# An antibody Fv against an ArsR family transcriptional regulator

The surface covered by this binder comprised one face of a helix, the turn after it, a neighbouring strand and nearby loops on an ArsR family transcriptional regulator. All structures and binding outcomes here were predicted by computation, and none was measured in an assay.

Target sequence: MMKTWVSHPIKTQIRELLERKGPMTDIDLFDLVKATHEVGFSELNKTLMRMEIEGVLYVSTSTKGKRRVELVEQKQ

Starting design: VH: EVQLVESGGGLIQPGGSLRLSCAASGLSFSGSQMSWVRQAPGKGLEWVSVIFASGLTAYADSVKGRFTISRDNSKNTLYLQMNSLRAEDTAVYYCARWNGNRGSWGQGTLVTVSS VL: DIQMTQSPSSLSASVGDRVTITCQASQDGPFLLNWYQQKPGKAPKLLIYDMTKLQTGVPSRFSGSGSGTDFTFTISSLQPEDIATYYCQQLGDTSQTFGQGTRLEIK

Computed backbone of the complex, before any changes:
């Protein structure tokens, strides 16, 4: 069964949010995305993993265990 | 230049434990997805586990509950803790890196599980 | 886990031939598909990533295509140095499985 429409809409939203607001935590990103989409944190994480595997964004972990999400820069 | 160097392989009896290490250099380790892939003698490649930059993990069904992947970003080192080893775990274990457009592999370390 | 079914399992062809290898995913779910070359006694080498994109330094005779669950790898004009085993790998969030491999030999 296809889940593409759910993943595709929030993928676009995530890219747009990061383009406009810059890097942010996954928690902050989740709050922004769920303001306009019905999505759980699990679905957000799956979408972030897809985008990371695709090379679109970069997720890092701080020493405090929070995940920071940012777009992959093409160049400097 | 990217280098991945595995270590920790050896001969172990069934039921035993081993910890593999993979030292990485020449890459952004913290931004990379890191994997273990194994190859039994004369056989094909078998994915074992991945750890994402976020710290999330996934495992092949054949190793779930027995193997644990981990990373230490401060040491640019990937680990594989292997417990309850079985003869079918005998293989060369490769460390591999993926970052979205670059894939790199180490030379492998041999694990032999035999009585 | 998503199974990747690769065919053929072995292939013999002449220099200059067009070679085609296929992989099929057991279900929807792969985010990316990569193709690797492995020569005897060596670690695998990435040739094609994200189904169609050539890795730096890989000759243009190698190409890939596909969508959904069906993926194709092509060597447009086989060269002697292309003797190897070729693998596809799907990259997903819960599994990143390989095809069984295709051993390619020169006649």
């Amino acid at each position: 069964m296809m889940k593409t429409w759910v993943s595709h809409p929030i993928k676009t939203q995530i890219r747009e949010l990061l383009e406009r607001k810059g890097p942010m935590t996954d928690i902050d990103l989740f709050d922004l995305v769920k303001a306009t989409h019905e999505v759980g944190f699990s679905e957000l994480n799956k979408t972030l993993m897809r985008m990371e595997i695709e090379g679109v964004l970069y997720v890092s972990t701080s020493t405090k265990g929070k995940r920071r999400v940012e777009l992959v820069e093409q160049k400097q | 230049e990217v280098q991945l160097v595995e270590s920790g392989g050896g001969l172990i009896q069934p039921g035993g434990s081993l910890r593999l290490s993979c030292a990485a250099s020449g890459l952004s380790f913290s931004g990379s997805q890191m994997s273990w892939v194994r190859q039994a003698p004369g056989k094909g490649l078998e994915w074992v586990s991945v750890i994402f930059a976020s710290g999330l993990t996934a495992y092949a069904d054949s190793v779930k509950g027995r193997f644990t992947i981990s990373r230490d970003n401060s040491k640019n080192t990937l680990y594989l803790q292997m417990n309850s080893l079985r003869a079918e775990d005998t293989a060369v274990y490769y460390c591999a890196r993926w970052n979205g457009n670059r894939g790199s592999w180490g030379q492998g370390t041999l694990v032999t599980v035999s009585s | 886990d998503i199974q990747m079914t690769q065919s053929p399992s072995s292939l013999s062809a002449s220099v200059g031939d067009r070679v085609t290898i296929t992989c099929q995913a057991s279900q929807d779910g792969p985010f990316l598909l990569n193709w690797y070359q492995q020569k005897p006694g060596k670690a695998p080498k990435l040739l094609i990533y994200d189904m169609t994109k050539l890795q730096t330094g890989v000759p243009s005779r190698f190409s890939g295509s596909g969508s959904g669950t069906d993926f194709t790898f092509t060597i447009s004009s086989l060269q002697p140095e292309d003797i190897a085993t070729y693998y596809c790998q799907q990259l997903g969030d819960t599994s990143q499985t390989f095809g069984q491999g295709t051993r390619l030999e020169i006649k």

Numbering runs sequentially along each chain. Binder residues are marked VH or VL, and unmarked residues belong to the target.

## The CDR loops of VH and VL

Step 1 changed F to Y at VH position 52 and L to I at VL position 91. The starting design had no reliable pose, so neither old residue had known partners. With these edits introduced, predicted affinity fell. The pose stayed uncertain, leaving no contacts to explain why.

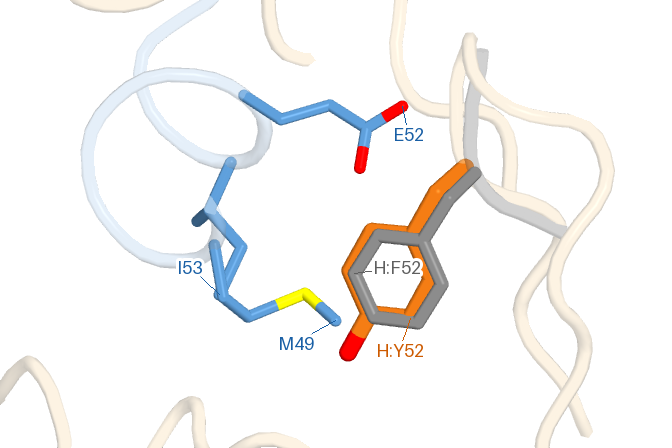
VH F to Y at position 52 near M49, E52 and I53, with the old binder laid onto the new pose (old side chain gray, new orange, target residues blue). Here and below, any dashes link polar atoms that lie close in one sampled model; only those that persist from model to model count as bonds in the text.

Step 2 changed F to M at VL position 31, an unplaced aromatic residue in CDR-L1. Modelled engagement of the target waned. The flexible methionine brought no dependable pose either.

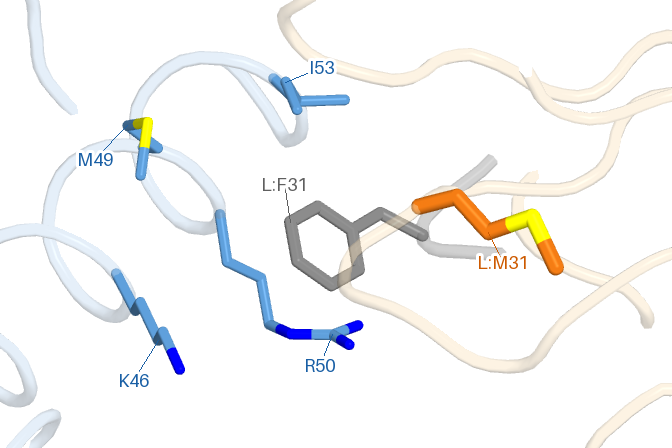
VL F to M at position 31, with K46, M49, R50 and I53.

Step 3 changed G to F at VH position 100 in CDR-H3, again without known contacts. Compared with the running best, this was predicted to reduce affinity. Placement remained unresolved, though losing glycine may have restricted the loop's shape.

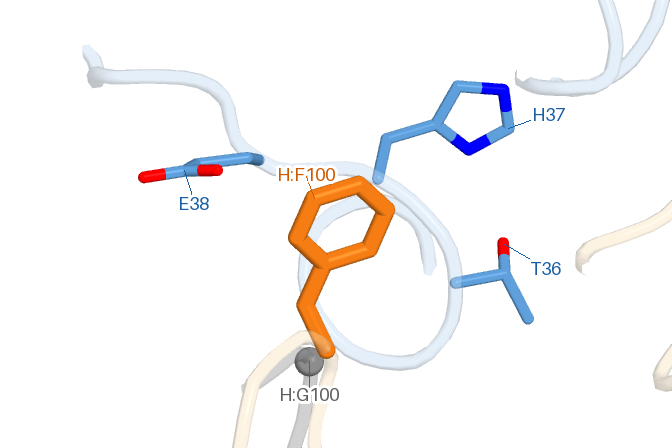
VH G to F at position 100 near T36, H37 and E38, with the old binder laid onto the new pose.

Step 4 changed L to F at VL position 91 in CDR-L3, where the leucine's partners were unknown. With the ring introduced, computed affinity dropped, and no trustworthy pose emerged to show the cause.

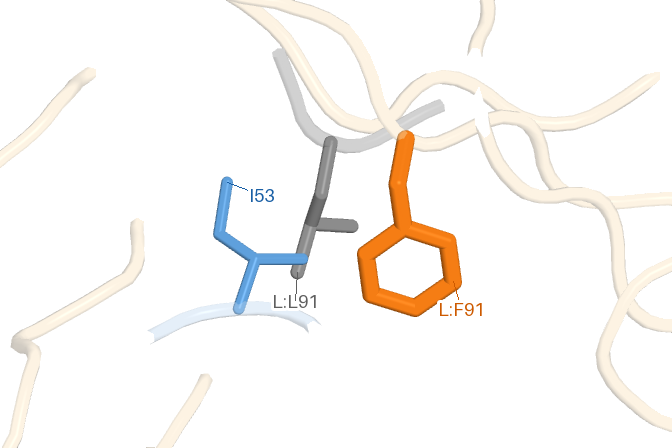
VL L to F at position 91, with I53.

Step 5 changed G to S at VL position 92, the equally unplaced residue next door. Predicted engagement weakened. The small polar side chain left the binding mode unsettled.

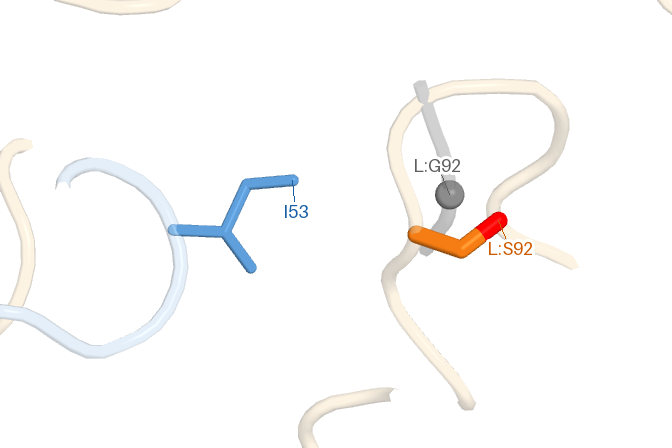
VL G to S at position 92, with I53.

Step 6 changed L to I at both VH position 56 and VL position 91, neither with established contacts. The pair was predicted to lower affinity, again without a credible pose. Both edits moved a branch closer to the backbone, but their effects could not be separated. The starting design remained the running best.

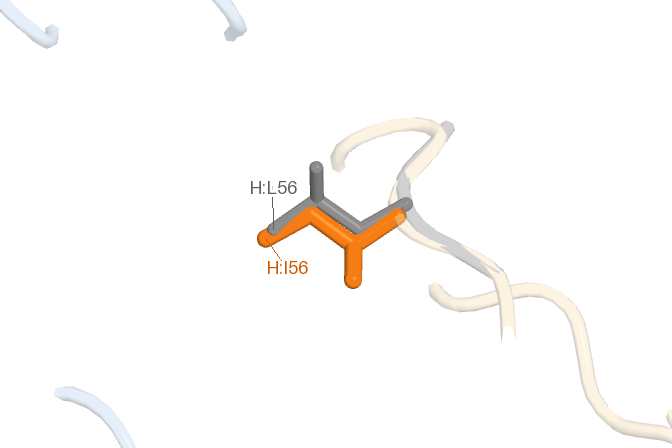
VH L to I at position 56, with the old binder laid onto the new pose and no target residue close enough to draw.

## CDR-H1 and CDR-H2

Step 7 changed G to R at VH position 31 and A to S at VH position 53, two small residues with no assignable partners. With these edits introduced, predicted affinity rose sharply, and both were carried forward.

A defined pose appeared. VH R31 lay against Y58 and formed a salt bridge with E70. VH S53 hydrogen-bonded to E52 through both backbone and side chain, and also to the backbone of V59. These directional bonds probably fixed the binder beside the strand, although neither edit could be credited alone.

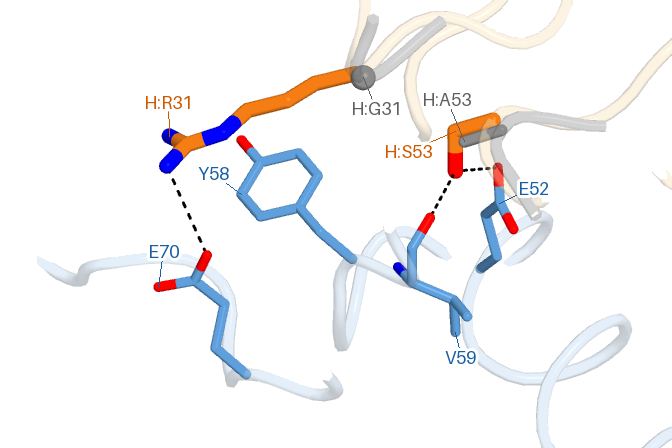
VH A to S at position 53 and G to R at position 31, with E52, Y58, V59 and E70.

Step 8 changed S to N at VH position 53 and L to Q at VL position 32. The serine had linked E52 and V59, and the leucine had rested on I53. Modelled engagement by this variant waned.

VH N53 kept only the backbone bond to E52, and VH S54 lost its backbone pairing with V59. VL Q32 still touched I53. Asparagine may have been too large for the serine's niche, while polar glutamine may have suited isoleucine less well.

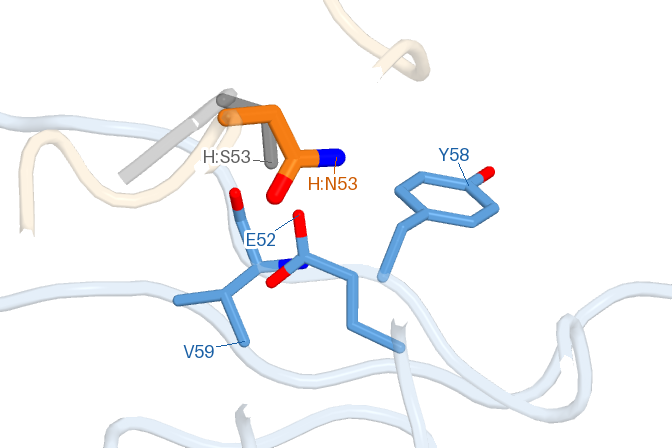
VH S to N at position 53, with E52, Y58 and V59.

Step 9 changed R to K at VH position 31 and L to M at VH position 56. The arginine had contacted Y58 and E70, and the leucine M49. Compared with the running best, the pair was predicted to reduce affinity.

VH K31 stayed on Y58 but lost the salt bridge, while VH M56 touched both M49 and R67. Lysine's shorter reach may have mattered, but the methionine could also have been responsible.

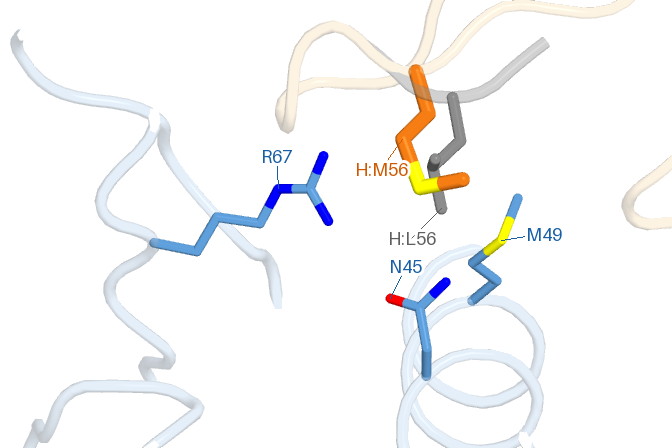
VH L to M at position 56, with N45, M49 and R67.

## Around the helix and its turn

Step 10 changed G to F at VL position 92, where glycine had only grazed I53. With phenylalanine introduced, predicted affinity rose, and this design became the running best.

VL F92 packed against R50, and VH L56 gained contact with R67. The ring probably offered arginine a broad, flat surface that glycine lacked. Serine lacked it too, although it had been tried before a pose was established.

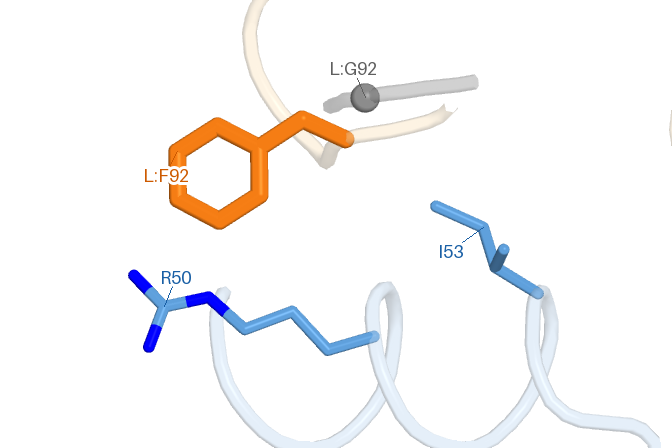
VL G to F at position 92, with R50 and I53.

Step 11 changed G to L at VH position 100 and Q to F at VL position 96. The glycine had brushed E52 through G55, and the glutamine had skimmed I53. Computed engagement waned steeply.

The model could no longer place the binder reliably. These light contacts may have marked tight clearance, with either larger side chain enough to crowd the helix end.

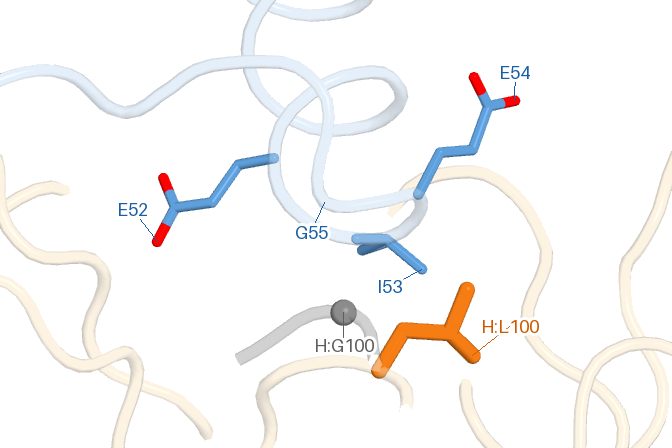
VH G to L at position 100 near E52, I53, E54 and G55, with the variant laid onto the earlier design's pose.

Step 12 changed N to R at VH position 99 and L to Y at VL position 32. The asparagine had lightly touched E52 and G55, and the leucine had packed on I53. Together the edits were predicted to reduce affinity greatly.

The pose was lost. Arginine might have paired with nearby glutamates, but added bulk at either position could have outweighed that attraction.

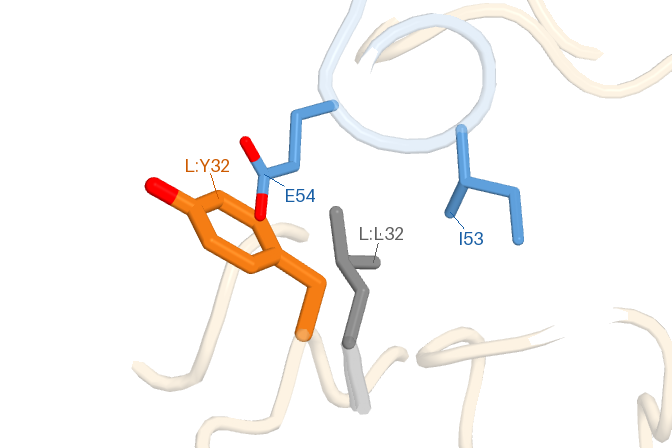
VL L to Y at position 32 near I53 and E54, with the variant laid onto the earlier design's pose.

Step 13 changed F to I at VH position 29 and F to L at VH position 52. VH F29 had no lasting target contact, whereas VH F52 spanned M49, E52 and I53. With both rings removed, predicted affinity fell a long way.

VH L52 no longer reached M49, and VH I29 remained out of contact. VH R31 traded a hydrogen bond to Y58 for the E70 salt bridge, which the running best had not retained. VH Q33 gained a bond to the I53 backbone and VH S53 met Y58, but VH S54 lost its bond to R67 and VH L56 left N45. Thinner coverage of the helix was a plausible cause, as was altered support for CDR-H1.

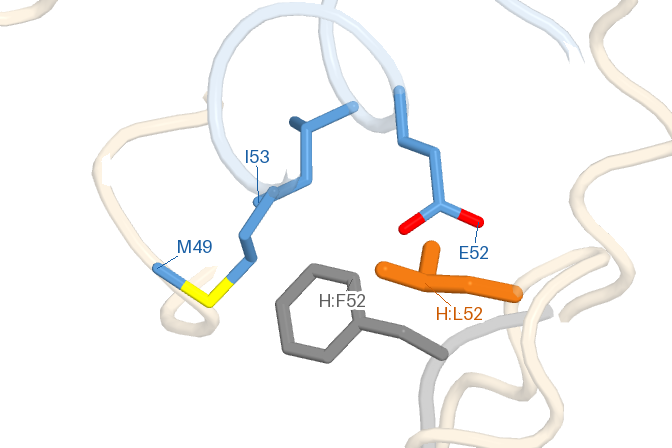
VH F to L at position 52, with M49, E52 and I53.

Step 14 combined N to R at VH position 99 with G to L at VH position 100, both of which had lain lightly against the helix end and turn. Modelled engagement weakened drastically.

Again no dependable pose remained. The loss needed no accompanying VL edit this time, suggesting that CDR-H3 had little room, though neither edit was isolated.

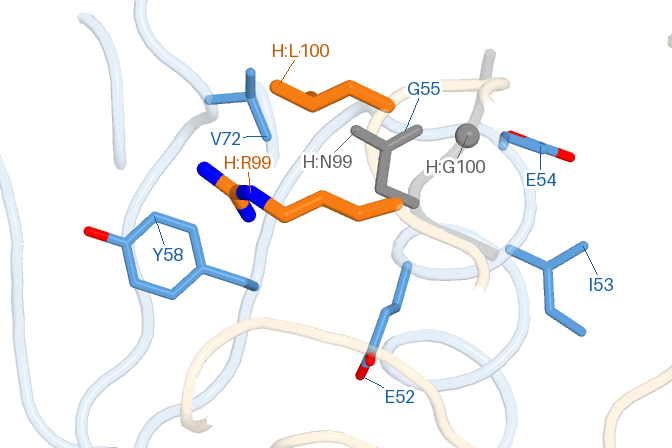
VH G to L at position 100 and N to R at position 99 near E52 through G55, Y58 and V72, with the variant laid onto the earlier design's pose.

Step 15 changed T to I at VL position 94, which had no persistent target contact. Compared with the running best, this was predicted to reduce affinity substantially.

VL I94 reached M49, but VL D93 lost its packing on K46 and M49, and VH L56 lost N45. The new hydrophobic contact apparently came at the price of displacing existing ones.

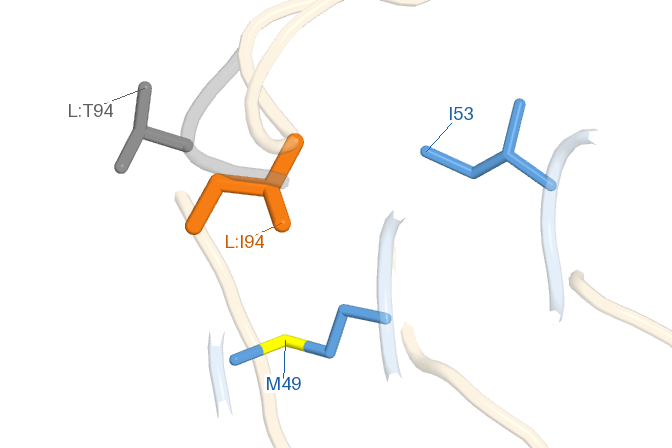
VL T to I at position 94, with M49 and I53.

## The interface as a whole

The best design came from step 10 and carried VH R31, VH S53 and VL F92. Its predicted binding was far better than the start's, with moderate confidence in the interface.

Final design: VH: EVQLVESGGGLIQPGGSLRLSCAASGLSFSRSQMSWVRQAPGKGLEWVSVIFSSGLTAYADSVKGRFTISRDNSKNTLYLQMNSLRAEDTAVYYCARWNGNRGSWGQGTLVTVSS VL: DIQMTQSPSSLSASVGDRVTITCQASQDGPFLLNWYQQKPGKAPKLLIYDMTKLQTGVPSRFSGSGSGTDFTFTISSLQPEDIATYYCQQLFDTSQTFGQGTRLEIK

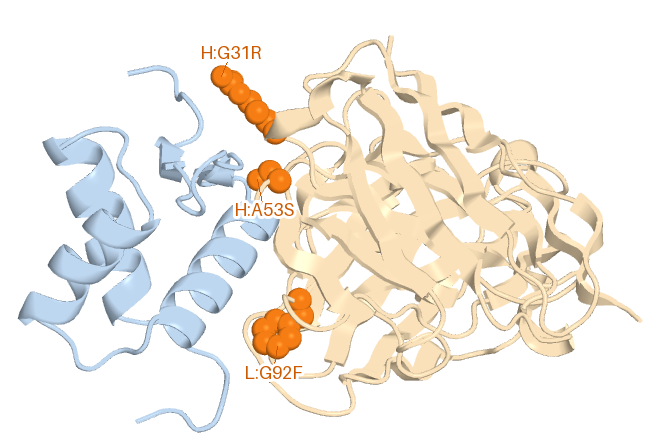
The final complex, with the target pale blue, the binder pale orange and side chains that differ from the start as orange spheres.

The predictions favored hydrophobic cover over the helix. I53 was surrounded by VH F52, VH W98, VL L32 and VL L91, with VH W98 also bonding to its backbone, while VH F52 and VH L56 covered M49. R50 took an aromatic ring from VL F92, a salt bridge from VL D93 and packing from VL P30, which also met W5.

Beside the strand, they favored small hydrogen-bonding residues, with VH S53 linking E52 and V59, and VH S54 linking V59 and R67. VH R31 packed against and hydrogen-bonded to Y58, while its E70 salt bridge was not a constant feature.

They disfavored isoleucine at VL position 94. Less certainly, since the evidence came mostly from paired edits, they argued against added bulk at VH positions 99 and 100, a larger residue at VH position 53, and replacing VH R31, VH F52 or VL L32.